Editing a nanobody against a C-type lectin domain-containing protein

The target was a C-type lectin domain-containing protein from Percomorphaceae.

Target sequence: MDVVRWRAGDQVFLGIRAIVVGEEKTWEEALEYCREHHDDLASVVSETEMMLIQRELRKHNTTEHVWIGLRFLSQDWLWVDGQEMDYEAWGEGGKPLCPHPKMKCGALQVTGGSLSVWEAHDCEERRNFICY

Starting nanobody, numbered sequentially rather than by an antibody scheme: QVQLQESGGGLVQPGGSLRLSCIASGRGSSRYDLGWFRQVPGKERTFVSGISSSGRKAYYVNSVKGRFTISRDRAKNTVYLQMNSLKPEDTAVYYCAALDRSTNQQYWGQGTQVTVSS

The two are predicted to dock like this:
Amino acid sequence: MDVVRWRAGDQVFLGIRAIVVGEEKTWEEALEYCREHHDDLASVVSETEMMLIQRELRKHNTTEHVWIGLRFLSQDWLWVDGQEMDYEAWGEGGKPLCPHPKMKCGALQVTGGSLSVWEAHDCEERRNFICY
Amino acid sequence: QVQLQESGGGLVQPGGSLRLSCIASGRGSSRYDLGWFRQVPGKERTFVSGISSSGRKAYYVNSVKGRFTISRDRAKNTVYLQMNSLKPEDTAVYYCAALDRSTNQQYWGQGTQVTVSS
């Protein structure tokens, strides 16, 4: 499963980006897994990436929400891989500005092909997750 | 706007080594995937190597695997291409490239000449 990114003339370089992990883990365990075995817990930085990730998720039986690299730290939400949050896809109610102490980890709603949302969830819940 | 500035090209004998550098600057440039392409006159640019924004994932075209190593210094926002065991077929202009994942926009440096000849 590759997200096509690099182009030079007609030549296209394919990178391995979205990997759906079928084992359910807490957010911290998922982060450790991705960093050990892949690159990082995935960030979702565009509508194009959202659609591609959802198409990959369609191929798998997952929890209704999957962990992504979205975390509340130091008074704001951030991507743990260092990507900037120019694209936002918060669910109903918008960006949690003062999340409940247990609700500091972000998950992606699984739709299997349509654009969807990310939401704050309890970091100790065990969910499937996406690595880059 | 992202700006890319390459350095390190030159003339080297077959079997020799060179280290290319590329400094990325501009707002948000630390989040970009970075890479190297090369171009021989009269042909299109071709992919050589790329590295993820975190620096954990590196990619290579098969013809350079084991000879070239890409690395990234996130503090300096600089990507390096260590080129060992150089062959005449590696002669090209090498371009640094940056990919902004959020817009799919690609940015290019001016290029640096690498010449491998006896």
């Amino acid at each position: 499963m590759d997200v096509v990114r690099w182009r030079a003339g007609d030549q296209v370089f394919l990178g391995i980006r979205a990997i759906v992990v079928g084992e359910e883990k807490t957010w911290e365990e998922a982060l450790e897994y991705c960093r050990e075995h892949h690159d990082d817990l995935a960030s979702v930085v565009s509508e194009t990436e959202m659609m591609l990730i959802q198409r990959e998720l369609r191929k798998h039986n997952t929890t209704e929400h999957v962990w992504i690299g979205l975390r509340f730290l130091s008074q704001d939400w951030l991507w743990v891989d260092g990507q900037e949050m120019d694209y936002e896809a918060w669910g109903e109610g918008g960006k949690p500005l003062c999340p409940h102490p247990k609700m500091k980890c972000g998950a992606l709603q699984v739709t299997g092909g349509s654009l969807s949302v990310w939401e704050a969830h309890d970091c100790e819940e065990r969910r499937n997750f996406i690595c880059y | 706007q992202v700006q890319l500035q390459e350095s390190g090209g030159g003339l080297v004998q077959p079997g020799g080594s060179l280290r290319l550098s590329c400094i990325a600057s501009g707002r948000g440039s630390s989040r970009y995937d970075l890479g190297w392409f090369r171009q021989v006159p009269g042909k299109e640019r071709t992919f050589v190597s790329g590295i993820s924004s975190s620096g954990r994932k590196a990619y290579y075209v098969n013809s350079v695997k084991g000879r070239f190593t890409i690395s990234r210094d996130r503090a300096k926002n600089t990507v390096y291409l260590q080129m060992n065991s150089l062959k005449p077929e590696d002669t090209a202009v090498y371009y640094c490239a940056a990919l902004d994942r959020s817009t799919n926009q690609q940015y290019w440096g001016q290029g640096t000449q690498v010449t491998v000849s006896s």

All structures and binding outcomes here were predicted by computation, and none was measured in an experiment.

The first variant was Asp33Ala, in the binder's CDR1. Asp33 had packed against target Trp6 and formed a salt bridge with target Arg17. The edit was predicted to help binding, and it became the baseline. Ala33 lost the bridge but kept Trp6, while binder Arg101 gained contact with target Ile16 and a hydrogen bond to target Tyr132. Perhaps the short aspartate had held its charge too close to the tryptophan ring.

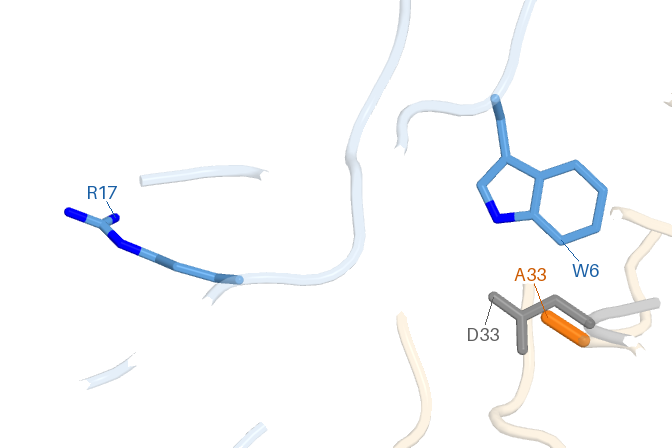
Asp33Ala with target Trp6 and Arg17, showing the old side chain in gray, the new one in orange and target residues in blue. The close-ups each come from a single predicted structure, whose polar contacts are dashed; the text follows the consensus of the predictions, so the two can differ.

Leu99Ile + Arg101Met altered CDR3. Leu99 had rested on target Val4 and Trp6. Arg101 had made salt bridges to target Glu49 and Asp81 and hydrogen bonds to Ser43 and Tyr132. This variant lost a great deal of predicted affinity and could not be placed reliably on the target. Methionine cannot reproduce that polar network, a likely cause, although the branched isoleucine may also have fitted poorly.

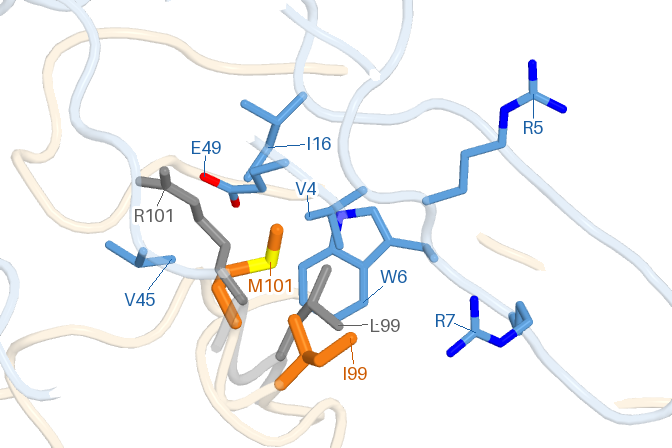
Arg101Met and Leu99Ile laid onto the earlier pose, with target residues including Val4, Trp6 and Glu49.

Lys57Tyr replaced a CDR2 residue that lay against target Asp39. Introducing it gave much looser predicted binding. Tyr57 still packed on Asp39, so the contacts did not explain the loss. Removing a positive charge near an acidic patch may have been costly in this background.

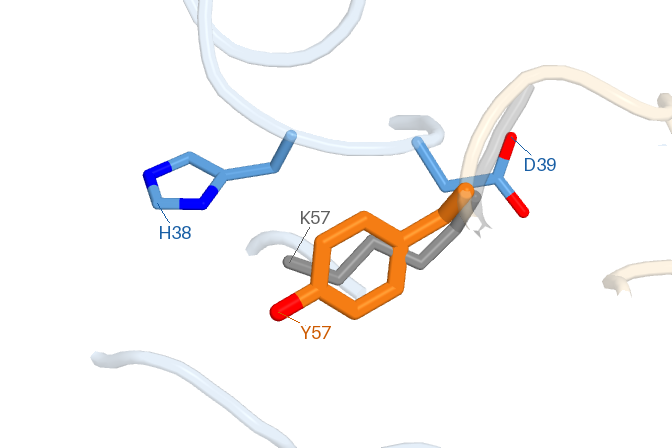
Lys57Tyr with target His38 and Asp39.

Next came Arg31Ile + Tyr59Phe. In CDR1, Arg31 had formed a salt bridge with target Glu84 and a backbone hydrogen bond with Gln83. In CDR2, Tyr59 had only grazed target Leu14, Gly15 and Ile16. The computed outcome was a steep decline. The binder shifted, leaving Ile31 just brushing Gln83 and Phe59 against target Met1, while framework residues Phe37 and Phe47 left target Trp6. Losing either the charge or the hydroxyl could have unsettled the pose.

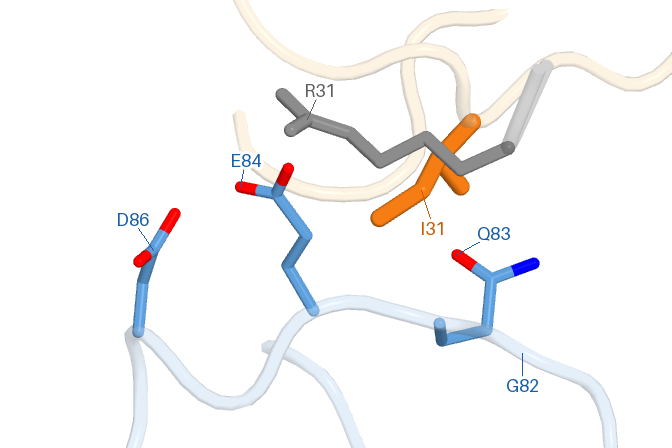
Arg31Ile with target Gly82, Gln83, Glu84 and Asp86.

Tyr32Asp changed a CDR1 residue with no persistent target contact. The modelled hold on the target became looser. Asp32 made no lasting contact either, yet the binder moved, separating its Ala33 from target Trp6 and its Phe47 from target Phe13 and Leu14. The tyrosine may have supported the shape of the loop.

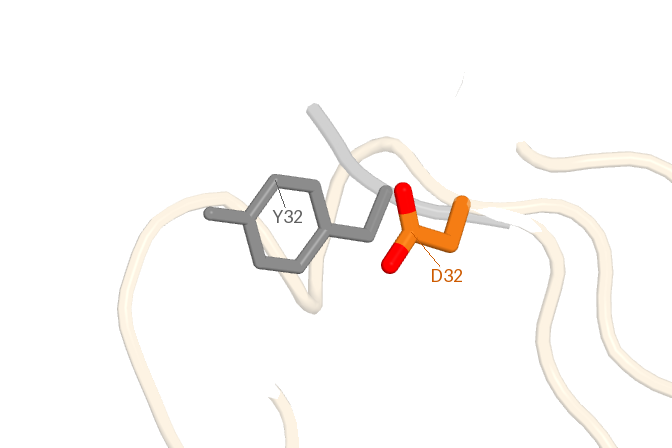
Tyr32Asp, with no target residue near enough to be drawn.

Arg56Gly removed a CDR2 side chain that formed salt bridges with target Asp39 and Asp40, despite lying near the like charge of target Arg35. The edit greatly weakened the predicted interaction, and no dependable pose emerged. The attraction to the two aspartates apparently outweighed any repulsion from Arg35.

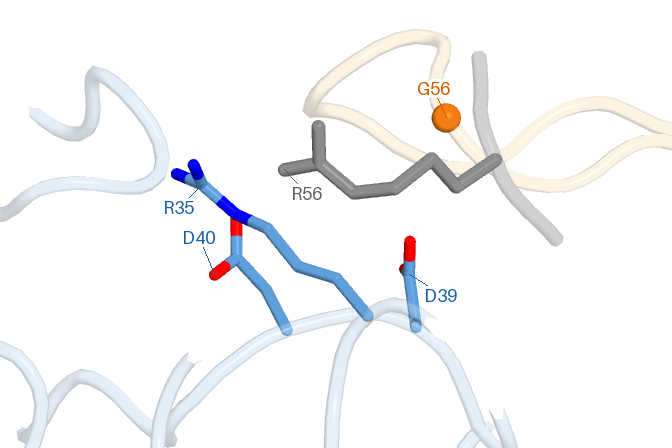
Arg56Gly with target Arg35, Asp39 and Asp40.

Tyr32Asn + Lys57Tyr replaced both the CDR1 tyrosine, which lacked a steady contact, and the lysine beside target Asp39. The pair seemed to hurt predicted binding badly. Asn32 found no stable partner, and Tyr57 touched target His38 as well as Asp39. Since Lys57Tyr alone had already done poorly, the effect of the asparagine remained unclear.

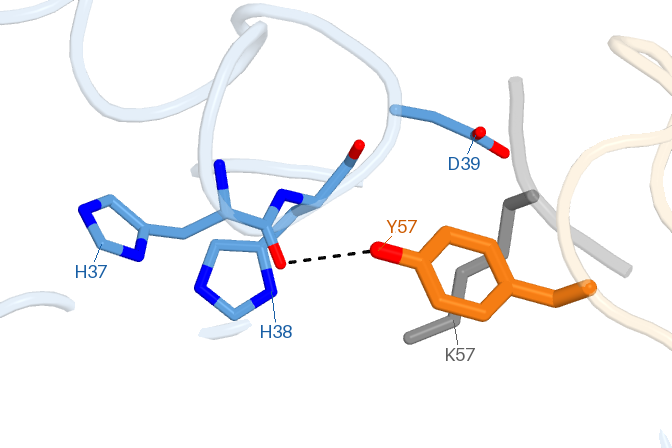
Lys57Tyr with target His37, His38 and Asp39.

In Arg31Tyr + Ala33Val, the outgoing arginine had bonded to target Gln83 and Glu84, and the alanine had packed on target Trp6. The variant lost affinity in the prediction. Tyr31 still lay against Gln83 and Glu84, but without the salt bridge or backbone hydrogen bond. Val33 left Trp6 and only skimmed target Leu14 and Ile16. Either loss could have been responsible.

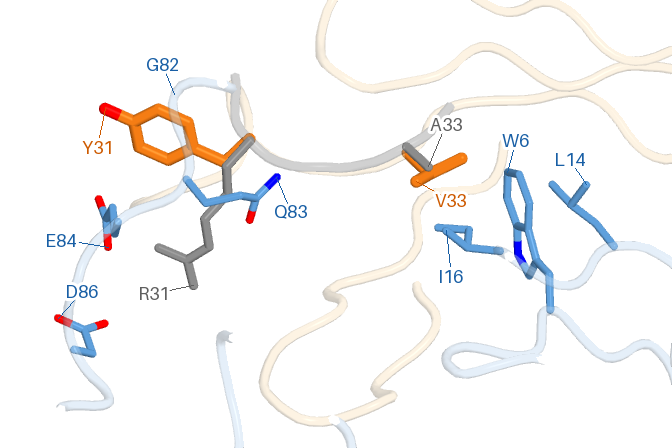
Arg31Tyr and Ala33Val with target residues including Trp6, Gln83 and Glu84.

Arg56His + Gln106Trp replaced the arginine that bridged target Asp39 and Asp40, along with a CDR3 glutamine that packed on target Trp6 and Arg7 and hydrogen-bonded to the Arg7 backbone. Predicted binding was looser. In a shifted pose, His56 had no steady contact, while Trp106 touched target Trp6, Asp10 and Leu14. The new aromatic packing probably could not repay the lost polar bonds.

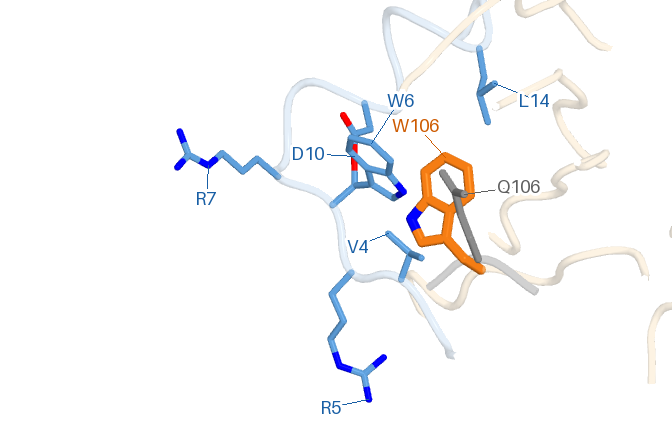
Gln106Trp with target residues including Trp6, Arg7, Asp10 and Leu14.

Ala33Ile + Ser102Asn enlarged two small residues, the first touching target Trp6 and the second, in CDR3, touching target Val45. The computed outcome was essentially no change, and the baseline was retained. Ile33 added target Ile16, and Asn102 added a hydrogen bond to target Asp86. However, binder Leu99 lost target Val4 and binder Arg101 lost Ile16, so gains and losses may have cancelled.

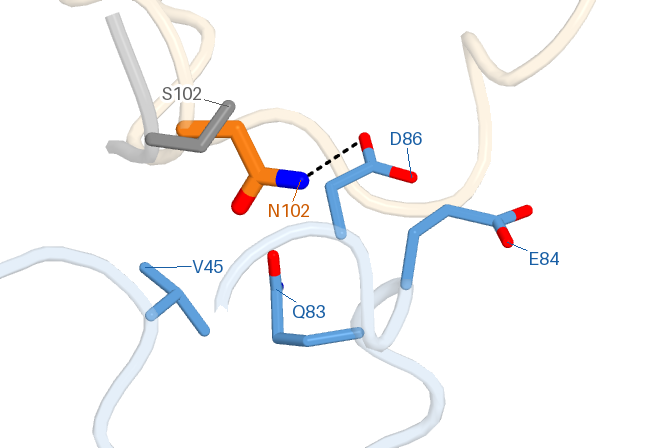
Ser102Asn with target Val45, Gln83, Glu84 and Asp86.

Ala33Glu + Lys57Tyr changed the alanine on target Trp6 and the lysine on target Asp39. The predicted hold was tighter, and this variant became the baseline. Glu33 packed on Trp6 and target Ile16, with no salt bridge to Arg17, and Tyr57 stayed on Asp39. Binder Tyr59 now packed on Trp6 and target Leu14 and hydrogen-bonded to Trp6, although binder Arg101 lost its hydrogen bond to target Tyr132.

Because Tyr57 had fared badly alongside Ala33, the glutamate evidently made the difference in that setting. Being longer than aspartate, it may have offered its carbon chain for packing while holding its charge farther out. Whether it would have helped without Tyr57 was not tested.

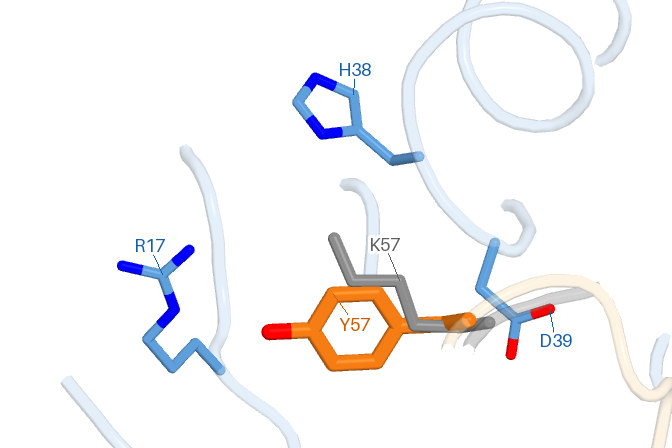
Lys57Tyr with target Arg17, His38 and Asp39.

Arg56Asp reversed the charge of the residue paired with target Asp39 and Asp40. It sharply weakened the modelled interaction, leaving the binder's placement uncertain. A carboxylate there would forfeit both salt bridges and would probably be repelled by the two aspartates.

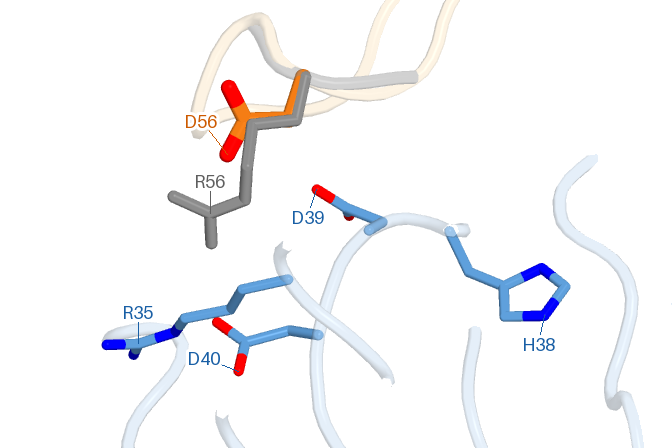
Arg56Asp laid onto the earlier pose, with target Arg35, His38, Asp39 and Asp40.

Leu34Val + Gly35Asn altered two CDR1 residues that made only glancing contact with target Trp6. The edits appeared to hurt predicted binding severely, and no reliable complex was obtained. Asparagine may have crowded the space that glycine left for Trp6, or valine may have disturbed the nanobody's own packing.

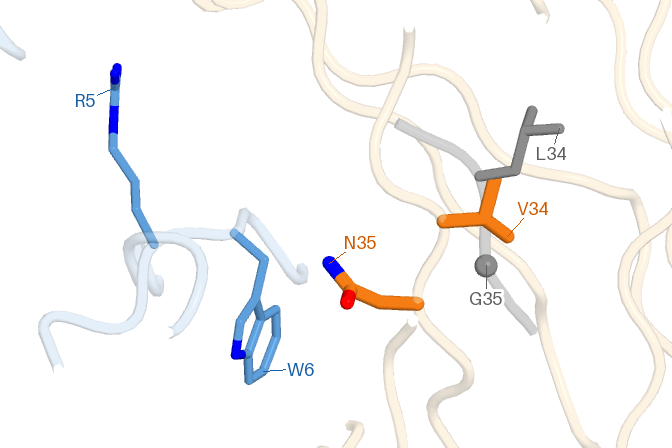
Gly35Asn and Leu34Val with target Arg5 and Trp6.

Gly50Arg + Arg101Lys replaced a CDR2 glycine at the edge of target Trp6 and the CDR3 arginine that bonded to target Ser43, Glu49 and Asp81. The variant lost much of its computed affinity and had no convincing pose. Lysine keeps the charge but lacks arginine's broad array of hydrogen-bond donors. A bulky residue at position 50 could equally have obstructed Trp6.

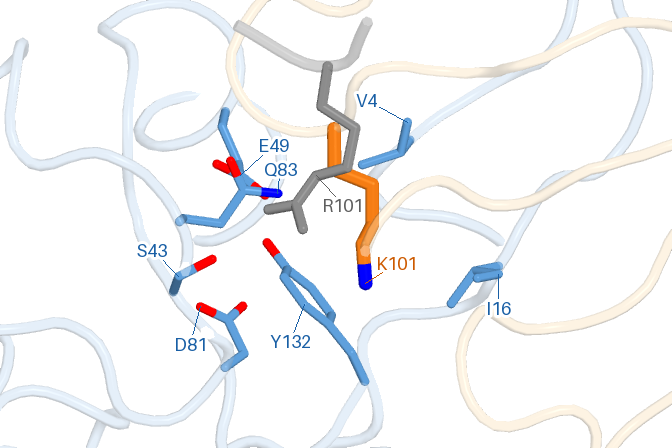
Arg101Lys with target residues including Ser43, Glu49, Asp81 and Tyr132.

Ser53Asp changed a CDR2 serine in light contact with target Asp81 and Gln83. Predicted binding was far looser, and the binder could not be positioned with confidence. The new negative charge probably sat too near Asp81, which was also a salt-bridge partner of binder Arg101.

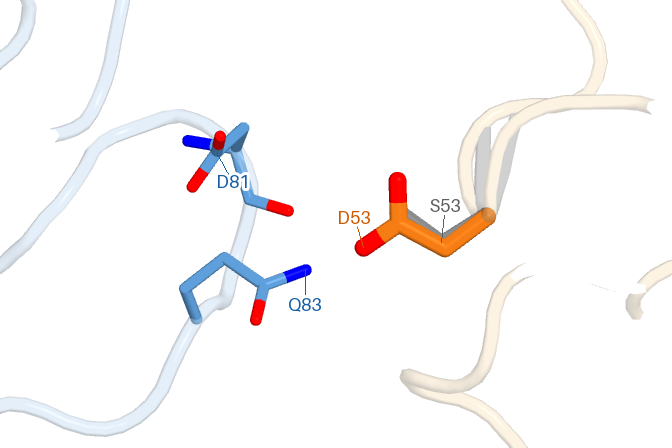
Ser53Asp laid onto the earlier pose, with target Asp81 and Gln83.

Tyr59Ile replaced the CDR2 tyrosine that hydrogen-bonded to target Trp6 and packed on Trp6, Leu14 and Gly15. The modelled outcome was a decline. Ile59 retained only Leu14, suggesting that a shorter hydrophobic side chain could not supply the tyrosine's reach or its hydrogen bond.

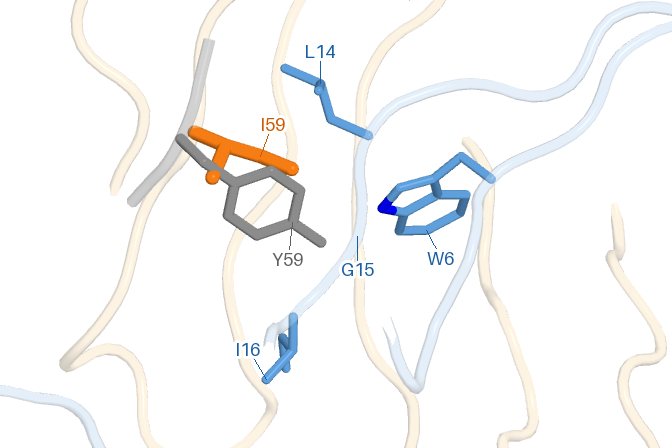
Tyr59Ile with target Trp6, Leu14, Gly15 and Ile16.

Arg56Gly was then made on the baseline carrying Glu33 and Tyr57, where the arginine still bridged target Asp39 and Asp40. The predicted hold was looser, though the drop was smaller than on the earlier baseline. This time a pose survived, with Gly56 merely brushing target His38 and Asp39. The rest of the interface may have been better able to withstand the loss of the salt bridges.

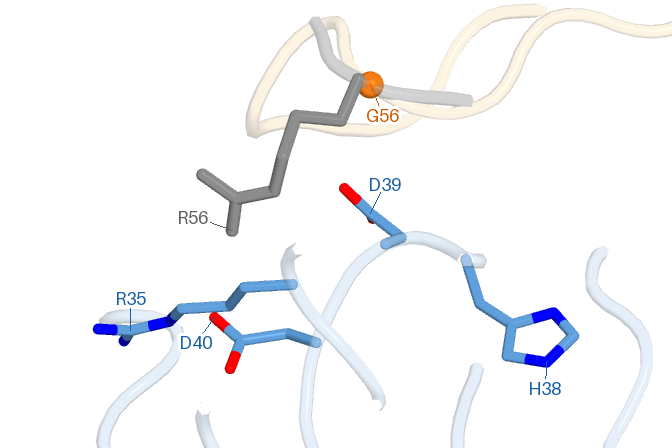
Arg56Gly with target Arg35, His38, Asp39 and Asp40.

Tyr32Leu + Glu33Ala replaced the tyrosine with no steady target contact and the glutamate packed on target Trp6 and Ile16. Together they greatly weakened the predicted interaction, and no trustworthy pose remained. The variant recreated the previously unfavorable pairing of Ala33 with Tyr57, although losing Tyr32 may also have contributed.

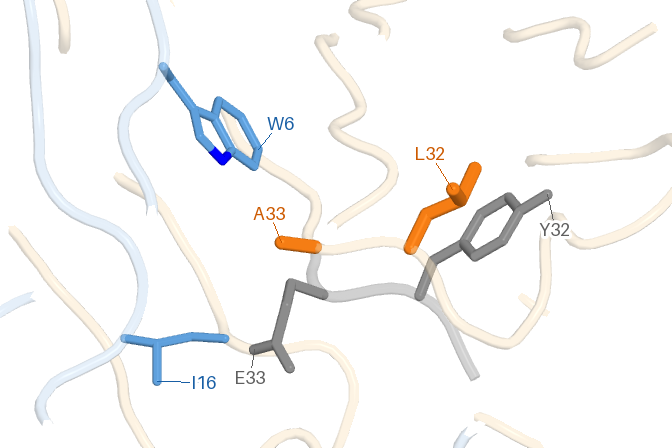
Glu33Ala and Tyr32Leu with target Trp6 and Ile16.

The best design overall differed from the starting nanobody by Asp33Glu + Lys57Tyr. Its predicted binding was far better than that of the start, although confidence in its modelled interface was only moderate.

Final sequence: QVQLQESGGGLVQPGGSLRLSCIASGRGSSRYELGWFRQVPGKERTFVSGISSSGRYAYYVNSVKGRFTISRDRAKNTVYLQMNSLKPEDTAVYYCAALDRSTNQQYWGQGTQVTVSS

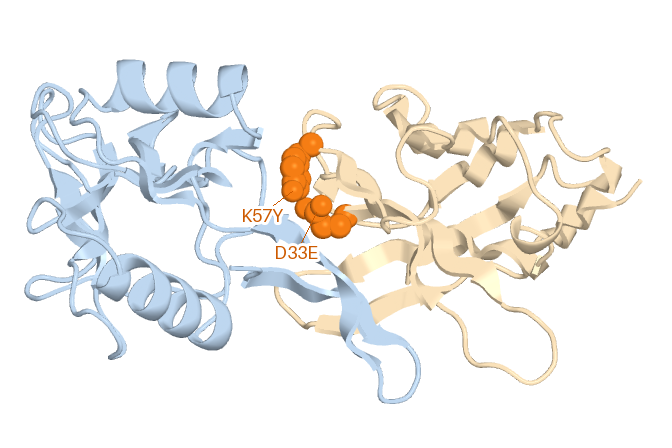
The whole final complex, with the target in pale blue, the binder in pale orange and side chains that differ from the start as orange spheres.

The predictions favored a binder that enclosed target Trp6 and its neighboring strand residues. Binder Phe37, Phe47, Ala97 and Leu99 supplied nonpolar packing there, while Tyr59 and Gln106 combined packing with hydrogen bonds. Position 33 did best as glutamate, paired with tyrosine at 57, a residue that fared poorly when position 33 was alanine.

Around this patch, the predictions favored binder arginines facing the target's acidic residues: Arg56 at Asp39 and Asp40, Arg101 at Glu49 and Asp81, and Arg31 at Glu84. The evidence was most direct for Arg56, since the other two were changed only in paired edits. Binder Ser52 and Ser54 added hydrogen bonds to target Asp39, but were never varied.

The predictions argued against aspartate at binder positions 53 and 56, against trading Tyr59 for isoleucine and, less certainly, against enlarging Gly35 or Gly50 beside target Trp6. They also favored keeping binder Tyr32, even though it had no steady contact with the target.